Engineer: The target is a phosphopantetheine binding protein from Actinomycetes: MITLENVKGIMTECLSTRDGPVTIDLDSPIEIDSFTLVWILHLLEERHNIEIAPEQSDFPSLMSVRDLHGYLAENFPDRVSLEG

The starting binder is an antibody Fv: VH: DVQLQESGPSLVKPSQTLSLTCSVTGDTSDFSFWSWIRKFPGNRLEYMGYVFGSSITLYNPSLKSRISITRDTSKNQYYLDLNSVTTEDTATYYCANDATLYWGQGTLVTVSA VL: DIVLTQSPATLSVTPGNSVSLSCRASQSVGSNLHWYQQKSHESPRLLIKAASTLESGIPSRFSGSGSGTDFTLSINSVETEDFGMYFCQQTKAFPPTFGGGTKLEIK

In silico complex, binder last:
């Protein structure tokens, strides 16, 4: 079950590797480009068995941790914890 | 720091396969984008594609099925194969890491009969 | 593909003066627009990432602005080492695309 903190951890890891150490909060929108998105989706699949095809995703370039977690809750409800 | 160096032939005949190697030194991650980019005469740049990690690839549709990018993590190298080249494939070829953050020096490849 | 149009193609300037280079995208790229410098016989060097973030080690006379479709690279008090080619690149959508470049040359 993927938690809000798991999503935060994945987004922080992907951004930190590209941009150096970052701290993000749950609600502030973050700019996500096409490469960062691919990385985030890969970690979601690898760690939480959530498969989202990059070419079929329609994610906005600005999204928060909570936005991504909410998308996962709506589209993969048996894989998401509402614990936050 | 990551350093990238292209190697391969400088002259390829039409209809042959262009094969290039990118040798990588420095800190590397299995979760990096290993890209090829080319610059045509006249300064037009084209992103060719990447391998992410060890085997996840995405290619520019403009290259159709002619392109293959592969990686050998044990040698810290990744490769470009471009099939059925024509004179229009004459360009300086660059390898690049992490979605264009670090670029190699570039190698000029001429396609000529 | 998202087309990036850079203008002017060539910009002649006397050292010490300031210049602005334009990059226009055919559709919104948000802030996913990056600026590179390429001097003769060198690889491209990242100057500005995400429209306005100055890359470490790049002089503060370089700055970037804009979002969506209209972007500007500004160089205050151009120095002789600044002459060369400047490219914009978008990474919002795959494939990443580049502008045609602006050549900055001595007047």
């Amino acid at each position: 079950m993927i938690t809000l903190e798991n999503v935060k951890g994945i987004m922080t890891e992907c951004l930190s590797t590209r941009d150096g150490p970052v701290t993000i909060d749950l609600d502030s929108p973050i700019e996500i480009d096409s490469f960062t998105l691919v990385w985030i989706l890969h970690l979601l699949e690898e760690r939480h068995n959530i498969e989202i095809a990059p070419e079929q995703s329609d994610f906005p370039s600005l999204m928060s941790v909570r936005d991504l977690h909410g998308y996962l809750a709506e589209n993969f409800p048996d894989r998401v914890s509402l614990e936050g | 720091d990551v350093q990238l160096q292209e190697s391969g032939p400088s002259l390829v005949k039409p209809s042959q396969t262009l094969s290039l190697t990118c040798s990588v030194t420095g800190d590397t991650s299995d979760f990096s984008f290993w890209s090829w980019i080319r610059k045509f005469p006249g300064n037009r740049l084209e992103y060719m594609g990447y391998v992410f990690g060890s085997s996840i690839t995405l290619y520019n549709p403009s290259l159709k099925s002619r392109i293959s990018i592969t990686r050998d993590t044990s040698k810290n190298q990744y490769y470009l194969d471009l099939n059925s080249v024509t004179t229009e494939d004459t360009a300086t070829y660059y390898c690049a890491n992490d979605a264009t953050l670090y670029w190699g020096q570039g190698t000029l490849v001429t396609v000529s009969a | 593909d998202i087309v990036l149009t850079q203008s002017p193609a060539t910009l002649s300037v006397t050292p010490g003066n300031s210049v602005s280079l334009s990059c226009r995208a055919s559709q919104s790229v948000g802030s996913n627009l990056h600026w590179y410098q390429q001097k003769s016989h060198e690889s491209p060097r990242l100057l500005i990432k995400a429209a306005s973030t100055l890359e470490s080690g790049i002089p503060s006379r370089f700055s970037g602005s804009g979002s969506g479709t209209d972007f500007t690279l500004s160089i205050n008090s151009v120095e002789t080492e600044d002459f060369g080619m400047y490219f914009c690149q978008q990474t919002k959508a795959f494939p990443p695309t580049f502008g045609g470049g602006t050549k900055l040359e001595i007047k």

How does it sit on the target?

Analyst: All the structures and outcomes here are computed predictions, not measurements. Binder residues carry HC or LC, for heavy or light chain, and numbering is sequential along each chain.

The Fv centres on one target helix. HC F33, HC Y47, HC Y50, LC T91 and LC P96 surround target F35, while HC F31 and HC F52 lie against target W39 and H42. Near the start of that helix, LC S31 and LC N32 hydrogen-bond to target E31, and LC T91 to target D33 and S34. This design is our template until a mutant outranks it.

Engineer: What does HC F31→Y/HC A99→N do?

Analyst: Predicted affinity rises, and this becomes the template. In CDR-H1, HC Y31 keeps an aromatic ring against target W39 and H42, now reaches L43 and E46, and hydrogen-bonds to E46. HC N99 in CDR-H3 only grazes the target, as alanine does. The added hydroxyl is the likelier contributor, though neither substitution is tested alone.

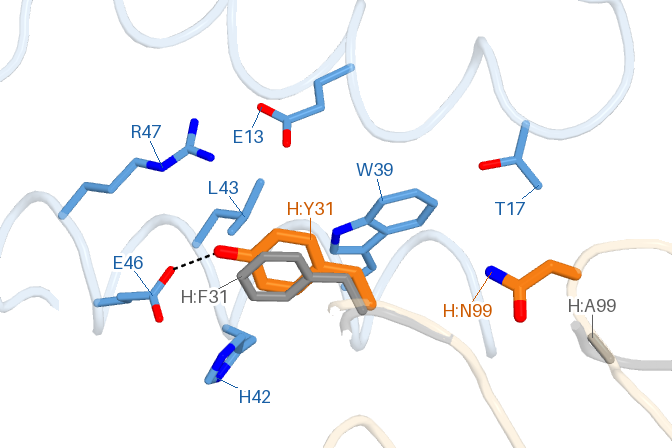
HC F31→Y/HC A99→N, with old side chains gray, new ones orange and target residues, including W39, H42 and E46, blue. These views use one predicted model apiece and draw its polar contacts as dashes; the discussion ignores those that don't recur across predictions.

Engineer: And HC G53→A/LC A93→L?

Analyst: It ranks higher, so both substitutions carry forward. HC A53 in CDR-H2 brushes target H42, where glycine has no lasting contact. In CDR-L3, LC position 93 skims target S34 with either side chain. Such faint contacts don't explain the gain.

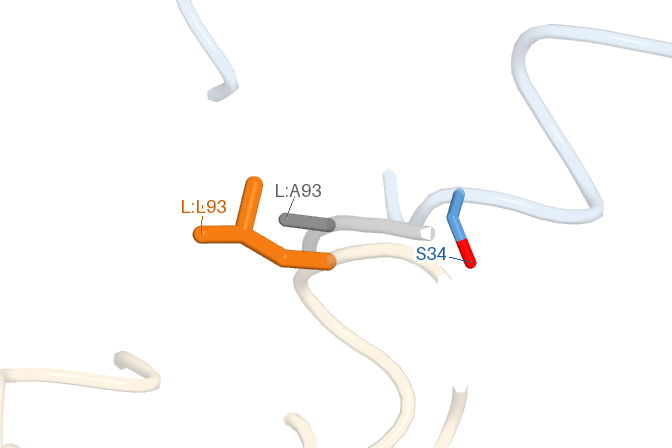
LC A93→L beside target S34.

Engineer: How about HC Y31→R/HC Y50→G/LC K49→N?

Analyst: That ranks far lower, with no reliable binding pose. It removes the HC Y31 ring from target W39 and H42, and the CDR-H2 ring of HC Y50 from target F35. Those losses probably matter more than the framework change at LC K49, which hardly meets the target.

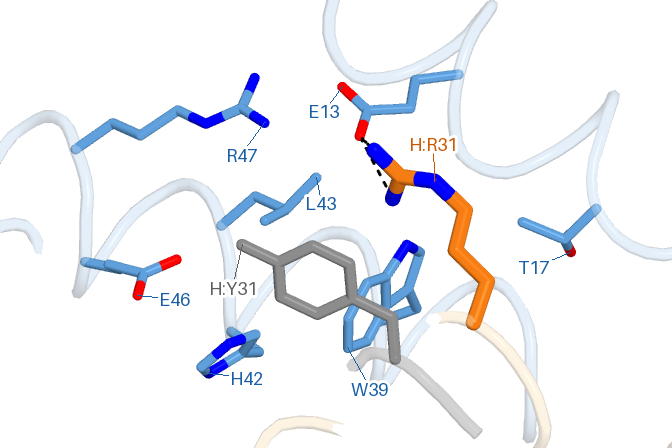
HC Y31→R with target W39, H42, E46 and R47.

Engineer: What happens with HC F52→E/LC N32→S/LC F94→I?

Analyst: The modelled interaction gets much weaker. HC F52 in CDR-H2 covers target V38, W39 and H42, whereas glutamate holds no steady contact, plausibly because its charge suits that largely nonpolar patch poorly. LC S32 in CDR-L1 keeps the hydrogen bond to target E31 but loses the packing, and HC Y31 lets go of target L43 and E46. Closer contact between LC I94 and target S34 doesn't compensate.

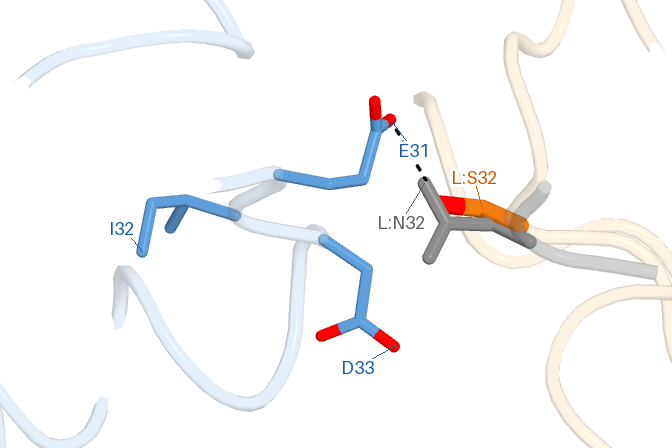
LC N32→S near target E31, I32 and D33.

Engineer: And HC Y50→F/HC F52→Q/LC K92→R?

Analyst: Predicted affinity falls sharply, and the pose moves. HC F50 still meets target F35, but HC Q52 retains only W39 from the old ring's patch. LC R92 in CDR-L3 trades a backbone hydrogen bond with target S34 for a bond to the F59 backbone, and HC Y31 loses its bond to target E46. Reduced coverage of the helix may be the main cost.

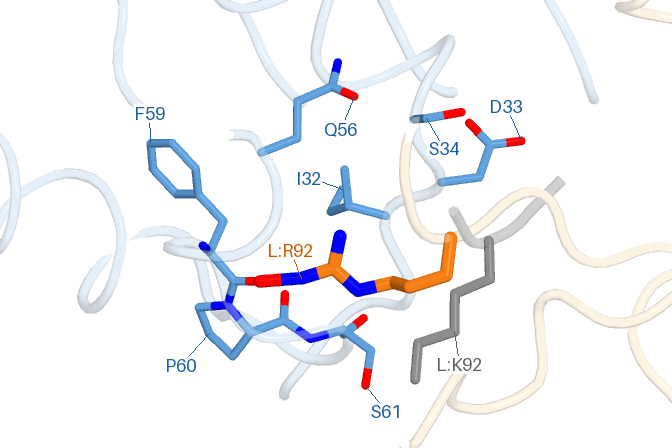
LC K92→R with target S34, Q56, F59 and S61.

Engineer: What about HC Y31→V/HC Y50→G/LC G30→I?

Analyst: It ranks far below the template and cannot be placed with confidence. Valine is much shorter than tyrosine and glycine has no side chain, so packing against target W39, H42 and F35 presumably suffers. The effect of the CDR-L1 isoleucine, at a position bordering target E31, can't be separated out.

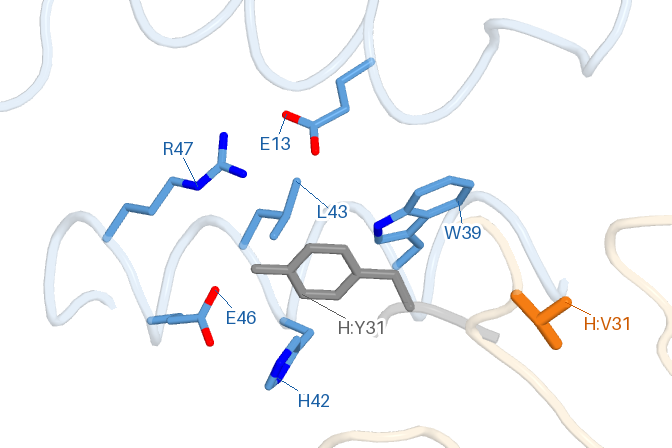
HC Y31→V laid onto the template's pose, with target W39, H42 and E46.

Engineer: How does HC Y31→R/LC K92→L fare?

Analyst: The modelled interaction gets weaker. HC R31 still lies on target W39 but gives up H42, L43 and E46, and its positive charge sits near target R47, which may repel it. LC L92 keeps the backbone bond to target S34 and adds packing on E31, D33 and S61. However, LC S31 loses a hydrogen bond to target E31, and LC T91 its bond to target D33.

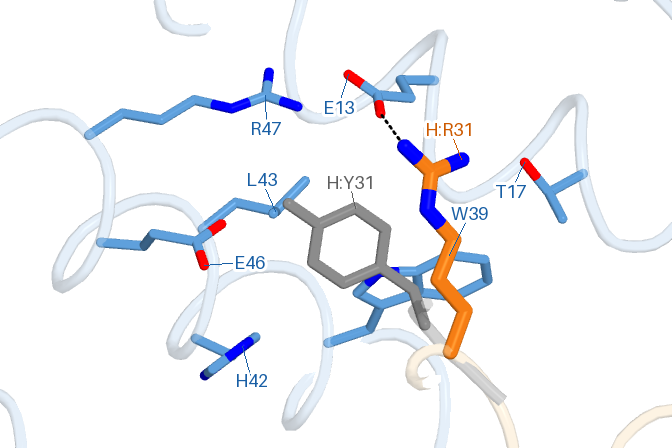
HC Y31→R among target W39, L43, E46 and R47.

Engineer: And HC F52→T/LC K92→Q?

Analyst: Predicted affinity falls. The small HC T52 reaches target W39 but not V38 or H42, and HC Y31 exchanges target H42 and E46 for E13 and T17. LC Q92 adds a hydrogen bond to the target's I32 backbone. This suggests that the HC F52 ring also helps keep HC Y31 in place.

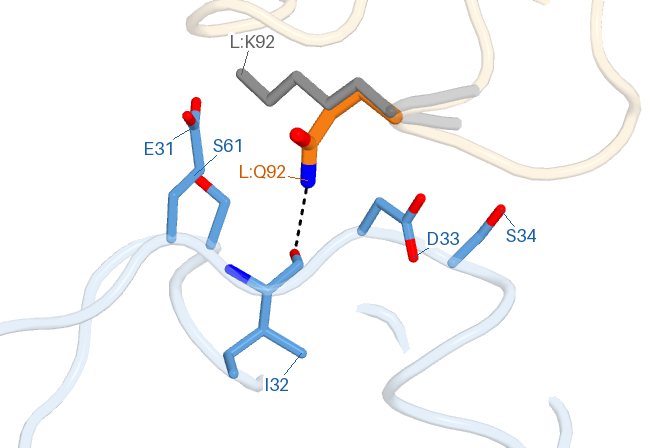
LC K92→Q beside target I32, D33 and S34.

Engineer: What comes of HC Y31→T/HC Y50→K/LC F94→L?

Analyst: It ranks much lower, and no dependable pose emerges. Threonine probably can't span target W39 to E46 as tyrosine does, and lysine puts a charge where a ring lies against target F35. LC F94 in CDR-L3 only skims target S34 in the template, so it has less contact to lose.

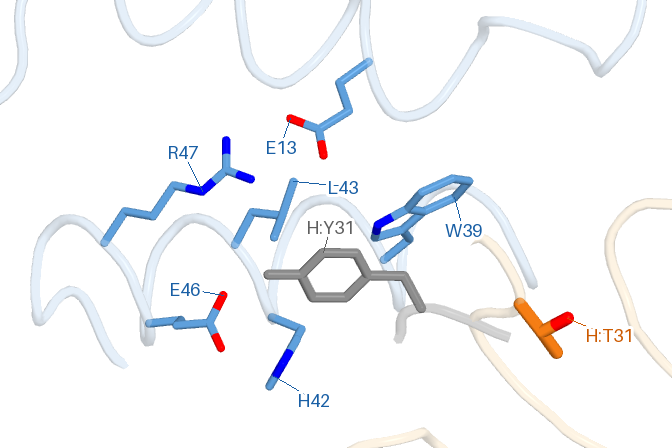
HC Y31→T overlaid on the template's pose, with target W39, H42 and E46.

Engineer: And LC G30→L/LC L93→S?

Analyst: This weakens the modelled interaction. LC L30 rests on target E31 and S61, where glycine makes little contact, and HC N99 gains target F35. But LC N32 loses its hydrogen bond to target E31, perhaps because the added bulk disturbs CDR-L1. LC S93 grazes target S34 just as leucine does, so it is unclear which substitution costs more.

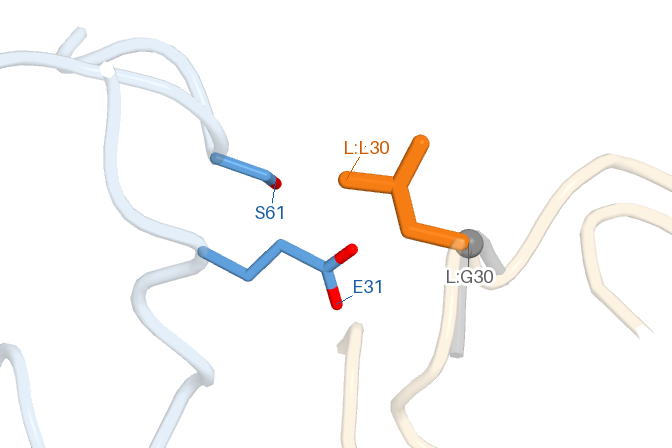
LC G30→L with target E31 and S61.

Engineer: What does HC Y31→V/LC N32→K/LC L93→Q give?

Analyst: A large fall in predicted affinity, with a displaced pose. HC V31 holds only target W39. LC K32 touches target D33 but loses both packing and hydrogen bonding to E31, so a positive charge apparently isn't enough to hold this acidic loop. LC Q93 stays marginal to target S34.

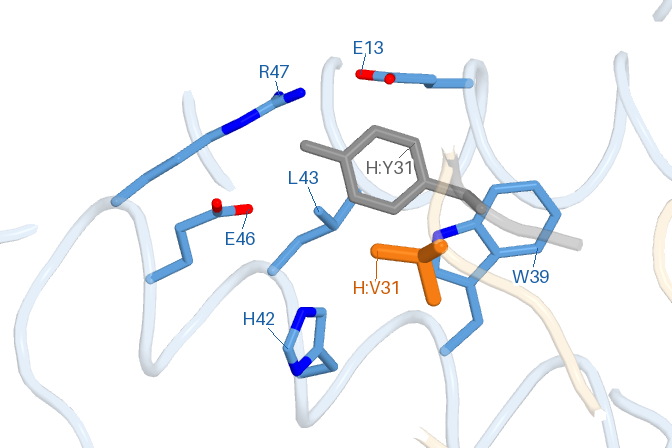
HC Y31→V with target W39, H42, L43 and E46.

Engineer: How about LC N32→F/LC K92→I/LC F94→L?

Analyst: It ranks about level, and the template stays. LC F32 lies along target E31, I32 and D33 without asparagine's hydrogen bond. LC I92 swaps the backbone bond with target S34 for contact with S61, and LC L94 settles against target S34 and F35. Added packing seems to offset the lost bonds.

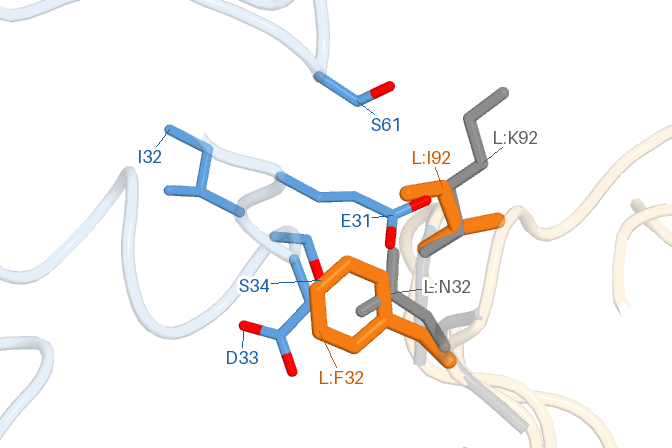
LC N32→F/LC K92→I near target E31, I32, D33, S34 and S61.

Engineer: And HC Y50→L/LC T91→V?

Analyst: That mutant ranks far lower, with no trustworthy pose. In the template, LC T91 in CDR-L3 hydrogen-bonds to target D33, holds S34 through its backbone and touches F35. Valine has a similar shape but no hydroxyl to offer the aspartate, while HC L50 removes a ring from beside target F35. Either could be responsible.

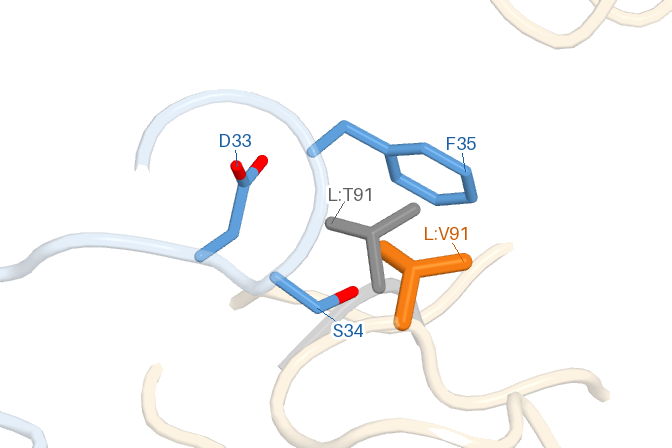
LC T91→V with target D33, S34 and F35.

Engineer: What about HC F33→H/LC V29→I/LC S31→Y?

Analyst: The modelled interaction gets far weaker, and the binder repositions. HC H33 in CDR-H1 keeps target F35 and bonds to its backbone, but loses V38. In CDR-L1, LC Y31 gives up serine's hydrogen bonds to target E31, while LC I29 remains peripheral. Histidine may be too polar for its site, or tyrosine too bulky for its own.

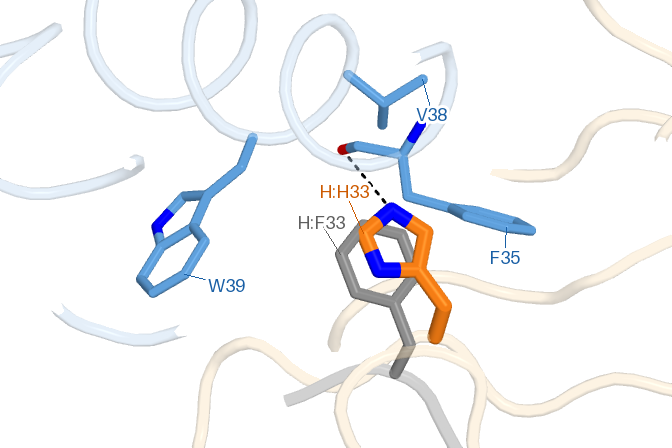
HC F33→H beside target F35, V38 and W39.

Engineer: How does HC F33→Y/HC F52→Y/LC T91→N do?

Analyst: It ranks much lower, and its placement is uncertain. The tyrosines add hydroxyls where phenylalanines meet target F35, V38 and W39, and asparagine changes the shape and reach of the side chain bonded to target D33. These sites may demand a close fit, but without a pose the cause stays open.

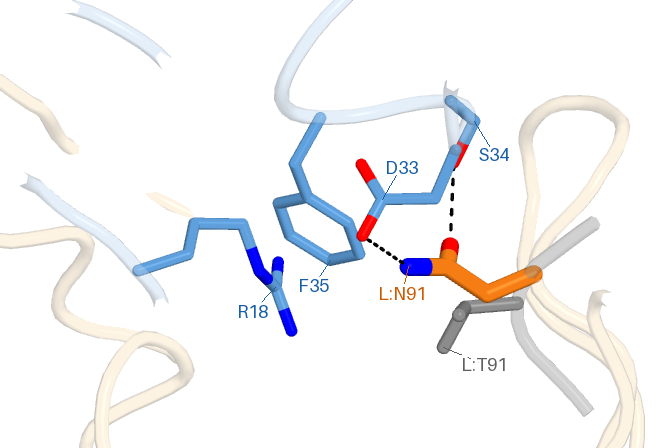
LC T91→N with target R18, D33, S34 and F35.

Engineer: And HC Y31→N/HC Y102→W/LC G30→D?

Analyst: Predicted affinity falls steeply. Of the tyrosine's partners, HC N31 keeps only target W39, and HC W102 in CDR-H3 loses a faint contact with target R18. LC D30 bonds to target S61 but brings a negative charge close to E31, which loses its bond to LC N32. Lost packing and repulsion probably both contribute.

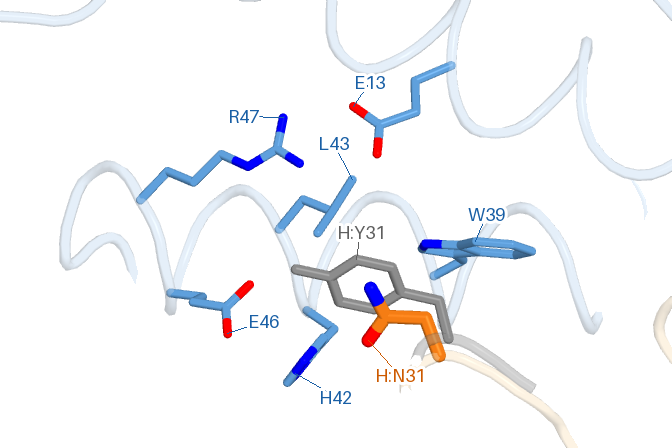
HC Y31→N near target W39, H42, L43 and E46.

Engineer: What happens with HC T100→D/LC N32→L/LC P95→I?

Analyst: The modelled interaction gets stronger, making this the template. LC L32 keeps the packing on target E31 and D33 without the hydrogen bond. HC D100 in CDR-H3 now just brushes target F35, and LC I95 in CDR-L3, like proline, has no steady contact.

Elsewhere, HC A53 closes onto target H42, HC I56 onto V38 and HC L58 onto P54. HC Y31 loses packing on target E46, and LC K92 its backbone bond to target S34. The benefit may come indirectly from better seating of CDR-H2, but no single substitution can be credited.

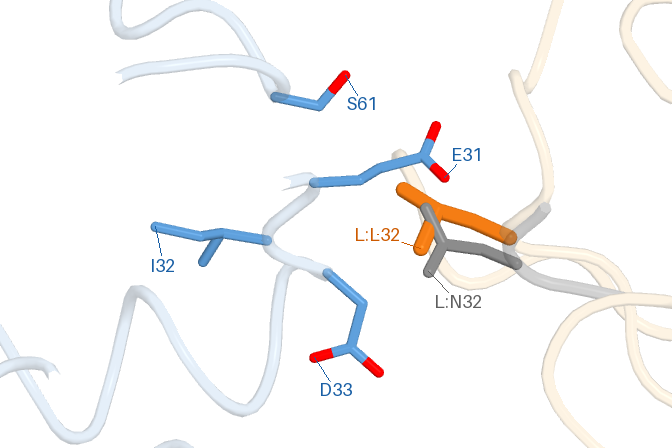
LC N32→L with target E31, I32, D33 and S61.

Engineer: Which design is best overall?

Analyst: That one, and it ranks far above the start. It carries HC F31→Y/HC G53→A/HC A99→N/HC T100→D and LC N32→L/LC A93→L/LC P95→I, and its interface is confidently predicted.

Its sequence is: VH: DVQLQESGPSLVKPSQTLSLTCSVTGDTSDYSFWSWIRKFPGNRLEYMGYVFASSITLYNPSLKSRISITRDTSKNQYYLDLNSVTTEDTATYYCANDNDLYWGQGTLVTVSA VL: DIVLTQSPATLSVTPGNSVSLSCRASQSVGSLLHWYQQKSHESPRLLIKAASTLESGIPSRFSGSGSGTDFTLSINSVETEDFGMYFCQQTKLFIPTFGGGTKLEIK

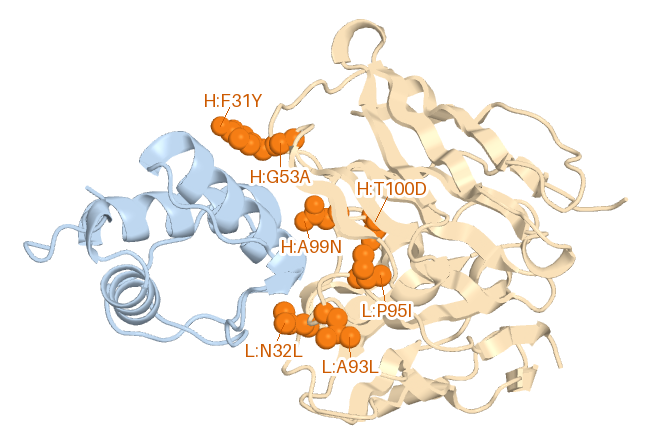
The whole final complex, target pale blue and binder pale orange, with side chains that differ from the start as orange spheres.

Engineer: So what does this target want from a binder?

Analyst: The predictions favor aromatic cover along the target helix: HC F33 and HC Y50 around F35, HC F52 across V38, W39 and H42, and HC Y31 stretching from W39 to a hydrogen bond with E46. At the target's acidic loop, they favor small hydroxyl side chains, with LC S31 bonded to E31 and LC T91 to D33 and S34. LC position 32 accepts leucine or phenylalanine, which preserve the packing there.

Because the substitutions come in groups, each preference is an inference. Still, the predictions favor keeping that core and adjusting its edges. They disfavor small or charged replacements for the heavy-chain rings, replacing LC T91, and placing like charges beside target E31 or R47.